The target was a DUF192 domain-containing protein.

Target sequence: MARRRWRDGRGTLGVPGGTGARGTTVPLEIAASYRARTRGLLGRTSLDGAMLLSPANSVHTFGMRIPIDVAYLDRRLTVLSVRTMRPGRLGLPRPRARHVLEAEAGAMAGWGVRAGVRVELTANG

Starting binder sequence: EKEKEKEKKKDEIWLEAMKAGASGNMEKVKEYAKDDPKLLKALEAMSPKQQELFLEFLKAELKLTEEQ

Co-folded model of the target and the binder:
Amino acid sequence: MARRRWRDGRGTLGVPGGTGARGTTVPLEIAASYRARTRGLLGRTSLDGAMLLSPANSVHTFGMRIPIDVAYLDRRLTVLSVRTMRPGRLGLPRPRARHVLEAEAGAMAGWGVRAGVRVELTANG
Amino acid sequence: EKEKEKEKKKDEIWLEAMKAGASGNMEKVKEYAKDDPKLLKALEAMSPKQQELFLEFLKAELKLTEEQ
Repeated sequence: MARRRWRDGRGTLGVPGGTGARGTTVPLEIAASYRARTRGLLGRTSLDGAMLLSPANSVHTFGMRIPIDVAYLDRRLTVLSVRTMRPGRLGLPRPRARHVLEAEAGAMAGWGVRAGVRVELTANG
Repeated sequence: EKEKEKEKKKDEIWLEAMKAGASGNMEKVKEYAKDDPKLLKALEAMSPKQQELFLEFLKAELKLTEEQ
């Protein structure tokens, strides 16, 4: 089965709800080009929703002014771990990670993004 | 149409910046970043330790790219 290839653009992050709860959807920015993945959130002071870096197994916060939440995802889009990162730091490569989600600090907990959750990523267009 | 092809060629050139970074050559990375003022400014503001970490990030990006 061919692996999905992302392109820079916008989309939707879907997070399944817990037992008896409805899921959550949030806006998604997609960074797939070499330069977009290098930039990440550089120069941003806010973010509406999440940013996907794909492919990625590492992340940096250089050039940022605010802390962010970072989720490392395996190739099946299952969350391996979630970290809050201060500006000016490097998140070391995770061997199993193939995608990284970034959001404002605290947002991932609010959406239910945590280790073991399998998220949904949809590209617009 | 020519603008999209020009952007694609610029991004393919960024792969060379990633290779330079993986080899430890921050000055070469800055050369490749000259047409990206915001990125270049961020690179120039990095301390020596931050530069080392950023090059480790580029090395990881390159390794994952080569695995694809």

All structures and binding outcomes here were predicted by computation, and none was measured.

The first candidate changed binder leucine 64 to glutamate and threonine 65 to glutamine. Predicted binding was far lower than for the starting design, which remained the incumbent. In the fourth helix, Leu64 had rested against target Pro55, Ala56, Asn57 and Arg98, whereas Glu64 reached only Pro55. Gln65 kept the contact with target Tyr34 and added a hydrogen bond to Arg37, but binder Ala60 left target Pro93. Lost packing was a plausible cause, though the two mutations could not be judged separately here.

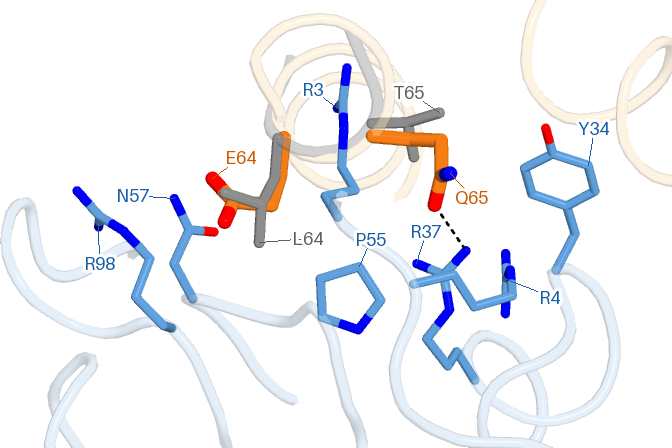
Leucine 64 to glutamate and threonine 65 to glutamine near target Tyr34, Arg37, Pro55 and Arg98, with old side chains gray, new ones orange and target residues blue. Dashes in these pictures mark polar contacts in a single prediction; a bond that most other predictions lack is treated as absent in the text.

Glutamate 61 to methionine was set against the incumbent, and the predicted advantage went to the candidate. Glu61, also in the fourth helix, had touched target Arg37 and hydrogen-bonded to the backbone and side chain of Thr38. Met61 gave up those bonds and lay against target Arg37, Ala56 and Ser58. Taking a carboxylate out of water is costly, so a flexible nonpolar chain may have suited this spot better. Met61 was carried forward.

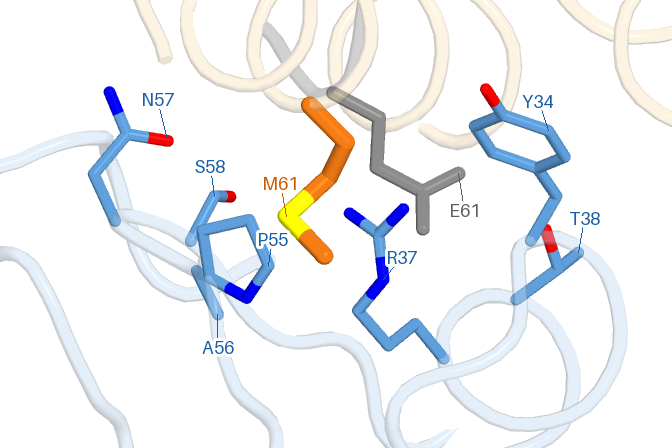
Glutamate 61 to methionine, with target Arg37, Thr38, Ala56 and Ser58.

Against the incumbent, glutamate 56 to methionine together with threonine 65 to serine was predicted to win on binding. Glu56 had only grazed target Leu90, while Met56 made a hydrophobic contact with it. Ser65 kept the hydrogen bond that Thr65 had by then formed with target Arg37, but left Tyr34, and binder Asp36 lost its salt bridge to target Arg35. Neither mutation could take sole credit, and both were kept.

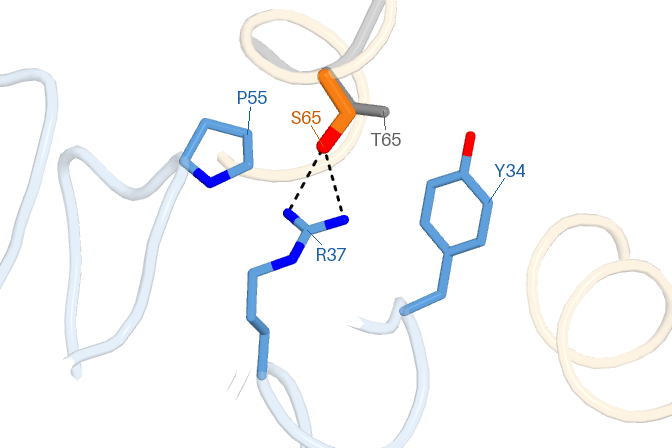
Threonine 65 to serine, with target Tyr34, Arg37 and Pro55.

Next came lysine 38 to glutamate, in the binder's third helix. Predicted affinity was neither clearly raised nor lowered. Lys38 had scarcely reached target Arg39 and Leu42; Glu38 formed a salt bridge with the former and leaned on the latter. The new ion pair perhaps only repaid the water it displaced. Lys38 stayed.

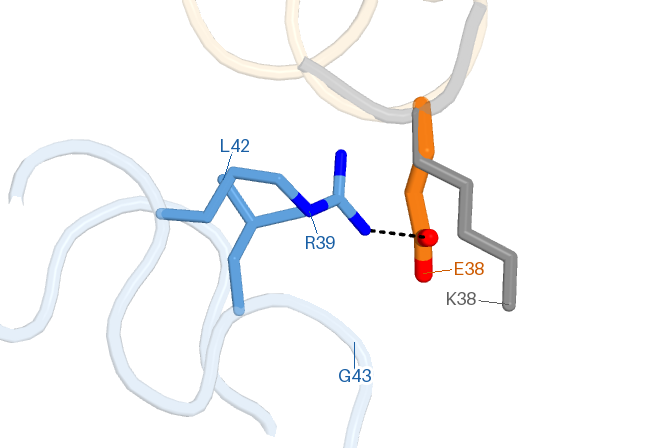
Lysine 38 to glutamate, with target Arg39, Leu42 and Gly43.

For leucine 64 to glutamate on its own, computed binding was lower. Glu64 still met target Pro55, Ala56 and Asn57 but lost Arg98, despite their opposite charges, and binder Met61 lost target Ser58. This suggested that the patch preferred a nonpolar partner even with an arginine nearby. Leu64 was retained.

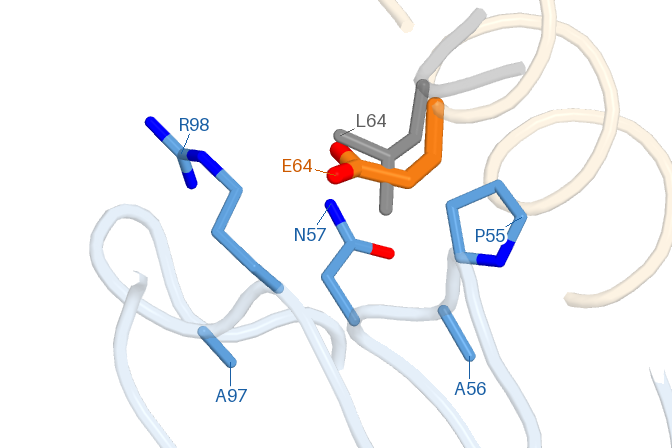
Leucine 64 to glutamate, with target Pro55, Ala56, Asn57 and Arg98.

Aspartate 36 to glutamine, in a binder loop, was compared with the incumbent, and the modelled advantage lay with the candidate. Asp36 had formed a salt bridge with target Arg39, whereas neutral Gln36 lay along target Arg35. Binder Asp11 also gained contact with Arg35, and Ser65 with target Tyr34. The improved fit apparently outweighed both the lost bridge and a new approach of binder Lys10 to the like-charged Arg35. This candidate became the incumbent.

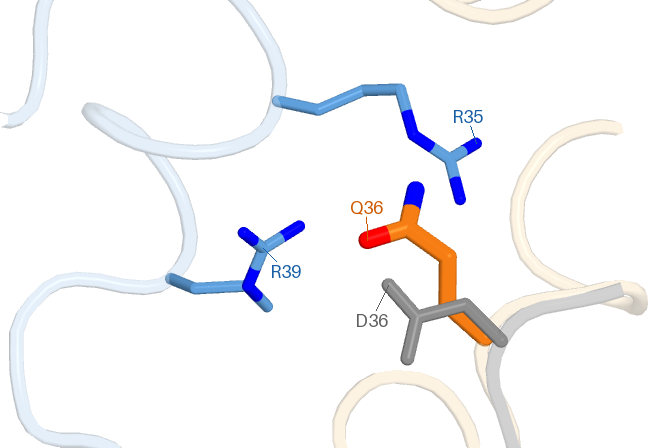
Aspartate 36 to glutamine, with target Arg35 and Arg39.

Against that incumbent, glutamine 36 to glutamate was expected to lose on binding. Glu36 replaced the glutamine's packing with salt bridges to target Arg35 and Arg39. Binder Glu7 also paired with Arg35, while binder Asp35 lost its own bridge to it. Both acids had now trailed glutamine here, possibly because neighboring carboxylates repelled each other and competed for the same arginine. Gln36 remained.

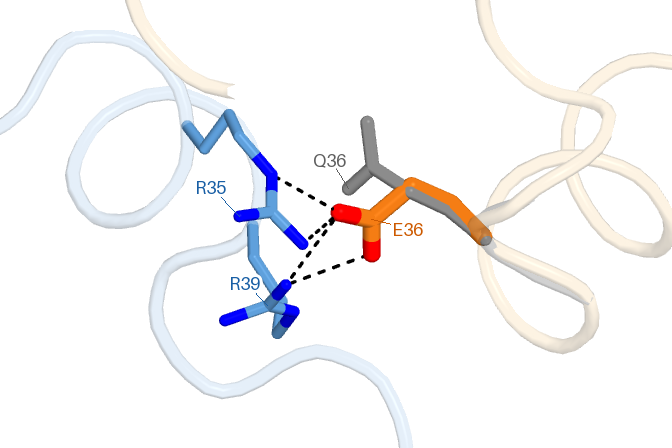
Glutamine 36 to glutamate, with target Arg35 and Arg39.

The following candidate changed leucine 15 to tyrosine in the first helix, leaving predicted affinity about the same. Both side chains sat against target Tyr34, and the aromatic ring found no additional partner. The incumbent kept Leu15.

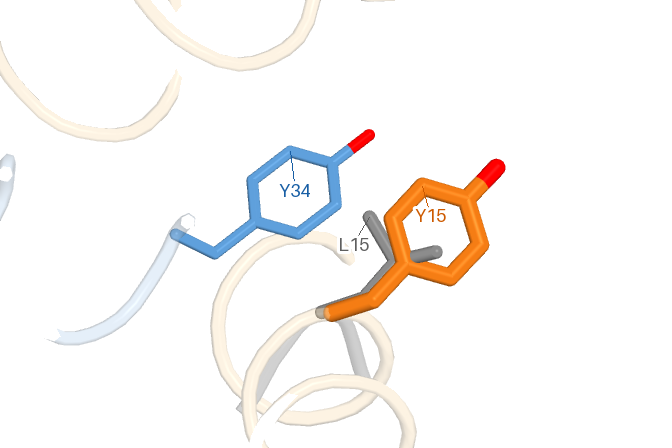
Leucine 15 to tyrosine, with target Tyr34.

For tryptophan 14 to isoleucine, modelled binding was far lower. From the first helix, Trp14 had spanned target Tyr34, Arg35 and Thr38 and hydrogen-bonded to Thr38. The smaller Ile14, with no side-chain donor, reached only the first two. Binder Phe54 also lost Thr38, Asp11 lost its packing against Arg35, and Met61 moved from target Ala56 to Thr38. The indole seemed to support its neighbors' contacts as well as its own, and it was retained.

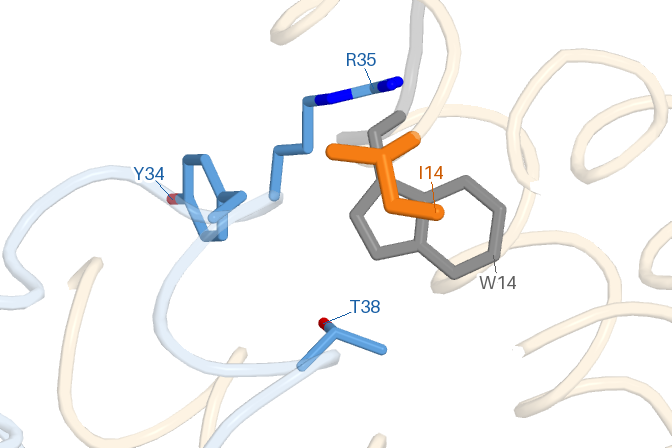
Tryptophan 14 to isoleucine, with target Tyr34, Arg35 and Thr38.

When leucine 39 to valine faced the incumbent, the incumbent held the predicted advantage. Leu39, in the third helix, had only brushed target Thr38 and Leu42. Val39 settled against target Arg39, and binder Met61 again traded target Ala56 for Thr38. These contacts did not clearly explain the loss, and the valine was dropped.

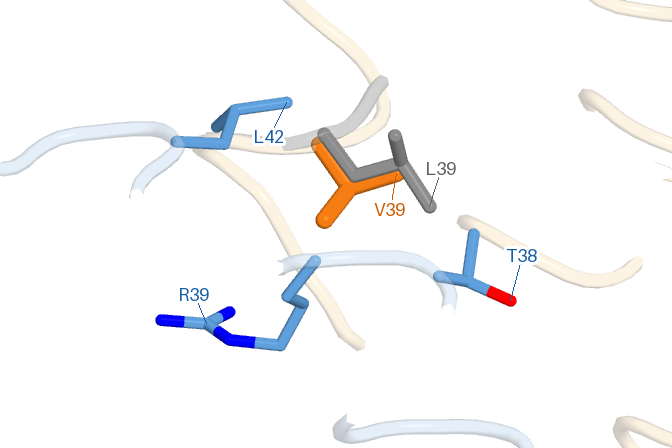
Leucine 39 to valine, with target Thr38, Arg39 and Leu42.

Against the incumbent, aspartate 11 to leucine was predicted to lose heavily. Asp11, in the first helix, had nestled against target Ser33, Tyr34 and Arg35, hydrogen-bonding to the backbone of the latter two. A carboxylate suits the free amide groups at the start of a helix, which a leucine side chain cannot satisfy. Leu11 touched only Tyr34, and binder Trp14 lost its contact with target Arg35 and its bond to Thr38. New contacts from binder Glu7 to Tyr34 and from Leu39 to target Leu42 evidently did not compensate, so Asp11 stayed.

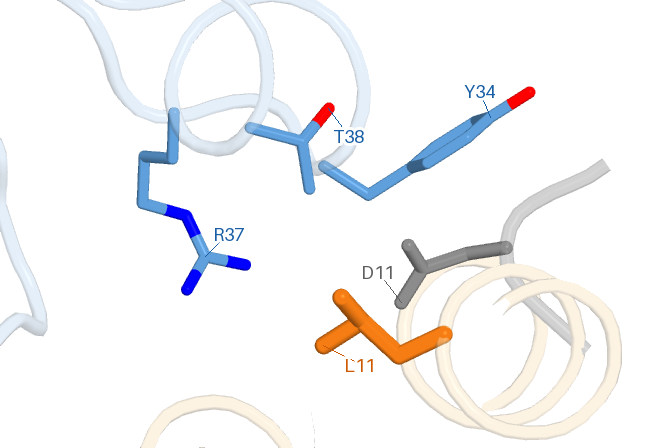
Aspartate 11 to leucine, with the old binder laid onto the new pose, near target Tyr34, Arg37 and Thr38.

Another candidate combined methionine 56 to arginine with glutamine 68 to serine. Computed affinity was essentially unchanged. Met56 had pressed against target Leu90, whereas Arg56 merely skimmed Leu90 and Leu92. At the binder's tail, Ser68 touched target Pro55 as Gln68 had. Either the methionine contact mattered little or the mutations offset each other. Neither was adopted.

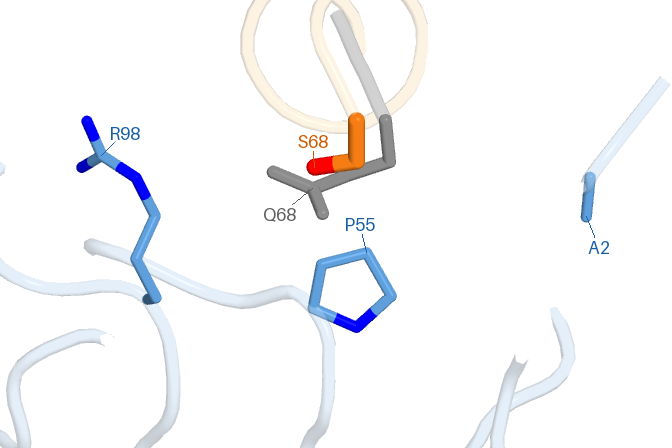
Glutamine 68 to serine, with target Ala2, Pro55 and Arg98.

For serine 65 to tyrosine, predicted binding was lower. Tyr65 kept the contact with target Tyr34 but lost serine's hydrogen bond to Arg37, while binder Met61 shifted from target Ala56 to Thr38. The ring probably carried its hydroxyl too far out to replace that of serine. Ser65 was kept.

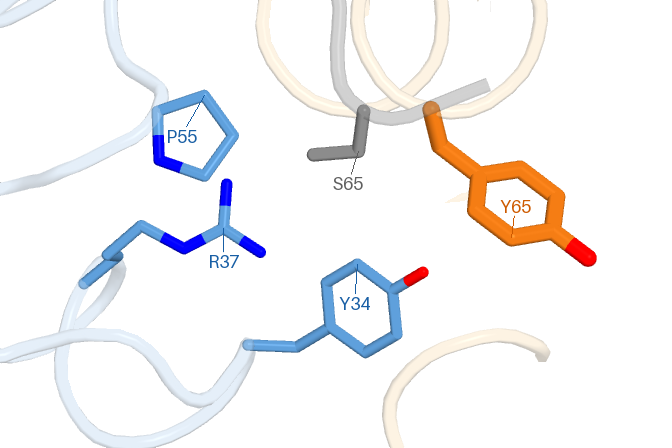
Serine 65 to tyrosine, with target Tyr34, Arg37 and Pro55.

Leucine 64 to tyrosine was weighed against the incumbent, which kept a large predicted advantage. Tyr64 still touched target Pro55, Ala56 and Asn57 and added a hydrogen bond to Asn57, but like glutamate it lost Arg98. Leucine's compact, branched shape appeared to fit this patch better than either replacement, and it stayed.

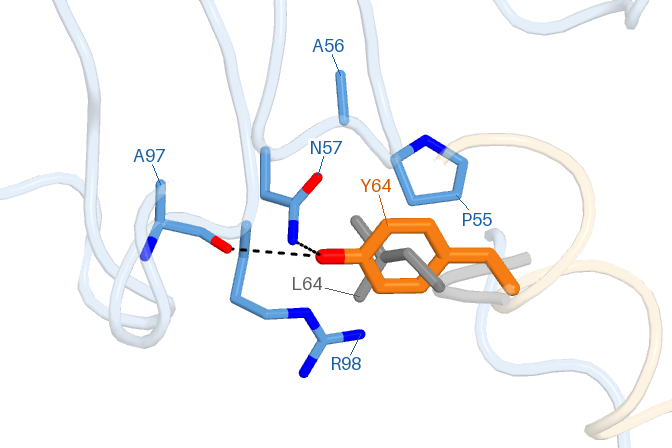
Leucine 64 to tyrosine, with target Pro55, Ala56, Asn57 and Arg98.

Against the incumbent, phenylalanine 54 to methionine was expected to tie on binding. Phe54, in the fourth helix, had contacted target Thr38, His60 and Phe62, and Met54 kept the latter two. Hydrophobic bulk against those rings seemed sufficient without an aromatic side chain. With no gain, Phe54 remained.

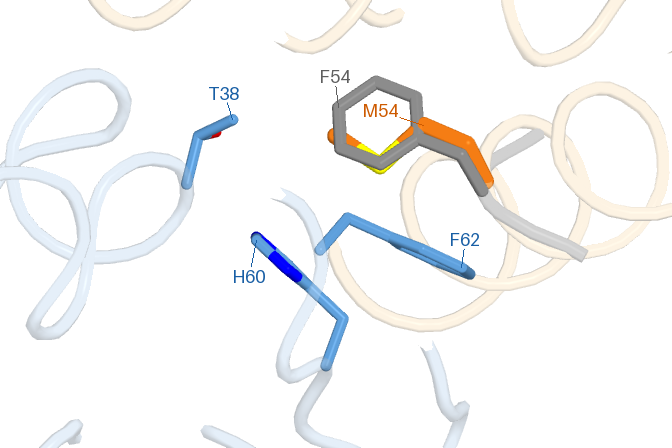
Phenylalanine 54 to methionine, with target Thr38, His60 and Phe62.

Aspartate 35 to isoleucine was then paired with phenylalanine 57 to tryptophan. Modelled affinity was sharply lowered. In the binder loop, Ile35 gave up the salt bridge to target Arg35, which paired with binder Glu7 and Asp11 instead. Trp57 kept phenylalanine's contacts with target Thr38, Ser58, Val59, His60 and Leu90, reached Arg37 and hydrogen-bonded to Ser58, but binder Ala60 left target Pro93. The larger ring may have displaced the fourth helix, or the loop may have needed its acid. Both mutations were discarded.

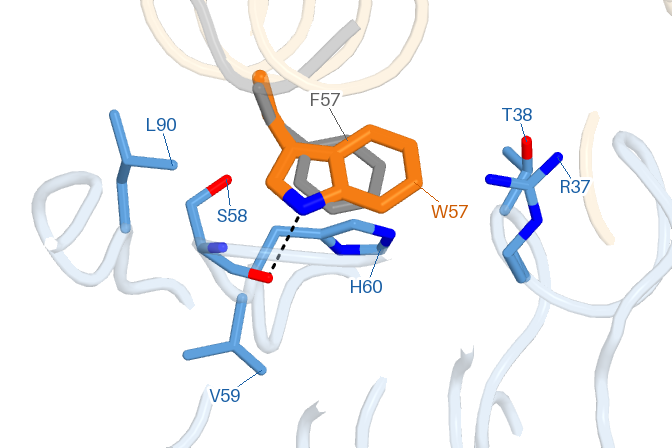
Phenylalanine 57 to tryptophan, with target Arg37, Thr38, Ser58, Val59, His60 and Leu90.

For lysine 38 to arginine with serine 65 to isoleucine, computed binding was lower. Binder Arg38, like the lysine, hardly met target Leu42. Ile65 touched target Tyr34 but could not hydrogen-bond to Arg37, and binder Met61 swapped target Ala56 for Thr38. The resemblance to Tyr65 pointed toward position 65 without isolating it. The incumbent stood.

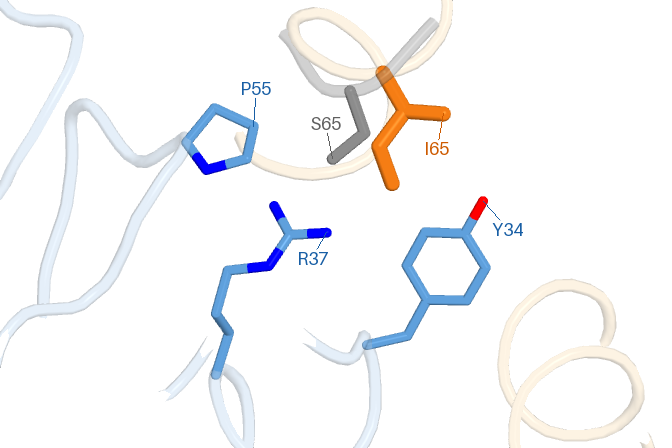
Serine 65 to isoleucine, with target Tyr34, Arg37 and Pro55.

Between leucine 15 to tryptophan and the incumbent, the predicted advantage went to the incumbent by a wide margin. Trp15 met target Tyr34 as leucine had, and binder Met61 moved from target Ala56 to Thr38. Since tyrosine had been tolerated, the indole may have exceeded a size limit, though the contacts did not establish this. Leu15 stayed.

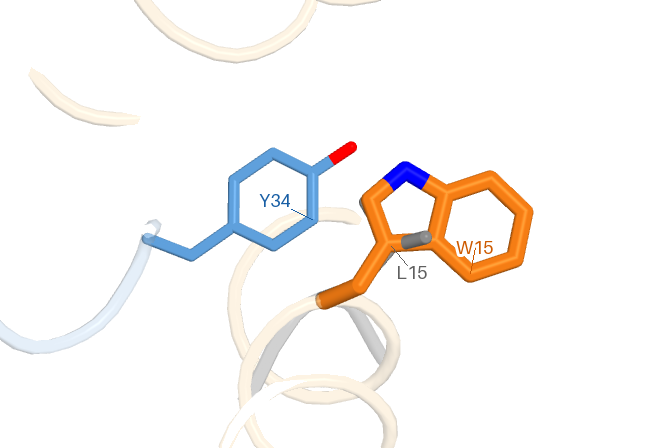
Leucine 15 to tryptophan, with target Tyr34.

Against the incumbent, alanine 17 to valine was predicted to lose badly. Neither residue at this first-helix position made lasting contact with the target. Yet binder Asp11 lost its packing against target Arg35, and Met61 exchanged target Ala56 for Thr38. The effect was presumably indirect, as valine is bulkier and less suited to helices than alanine. Ala17 was retained.

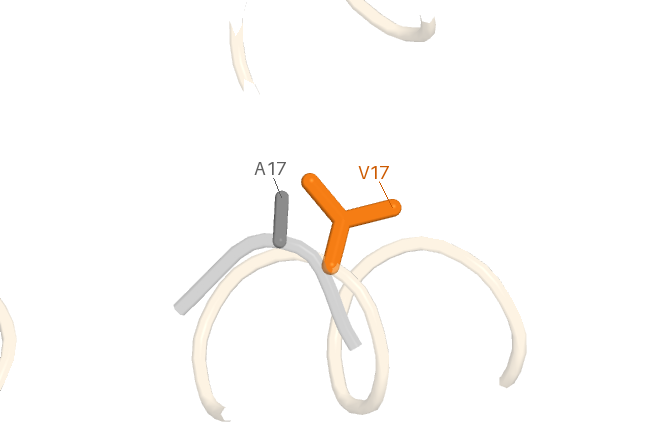
Alanine 17 to valine, with no target residue close enough to be drawn.

The best design overall carried aspartate 36 to glutamine, glutamate 56 to methionine, glutamate 61 to methionine and threonine 65 to serine. It was predicted to bind far better than the starting design, with a confidently modelled interface.

Final binder sequence: EKEKEKEKKKDEIWLEAMKAGASGNMEKVKEYAKDQPKLLKALEAMSPKQQELFLMFLKAMLKLSEEQ

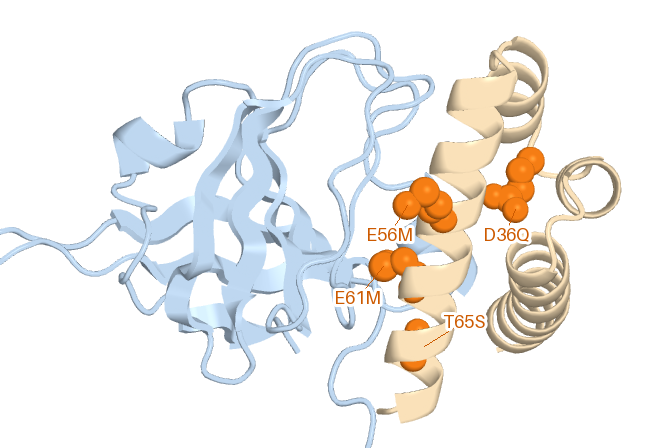
The whole final complex, with the target pale blue, the binder pale orange and side chains that differ from the start as orange spheres.

Along the target helix from Tyr34 to Arg39, the predictions favored a binder with Asp11 to accept backbone hydrogen bonds and Trp14 to provide broad packing and a bond to target Thr38. Leucine or tyrosine served at binder position 15, with Met18 also covering target Tyr34. Near target Arg35, they preferred neutral glutamine at position 36 beside the salt-bridging binder Asp35.

Across the target's loops, they favored a largely nonpolar face on the fourth helix. Phenylalanine or methionine at binder position 54 covered target His60 and Phe62, binder Phe57 lay against target Ser58 through His60, and leucine fitted best at position 64. Methionine beat glutamate at position 61, while the separate value of Met56 remained uncertain. At position 65, a small hydroxyl side chain able to bond to target Arg37 appeared most suitable.

The predictions disfavored acids at binder positions 36, 61 and 64, added bulk at 17, 64 and 65, tryptophan at 15, valine at 39, and the pairing of Ile35 with Trp57. Extra salt bridges and hydrogen bonds did not by themselves improve predicted binding, which seemed to depend more on well-fitted side chains that left Asp11, Trp14 and Leu64 undisturbed.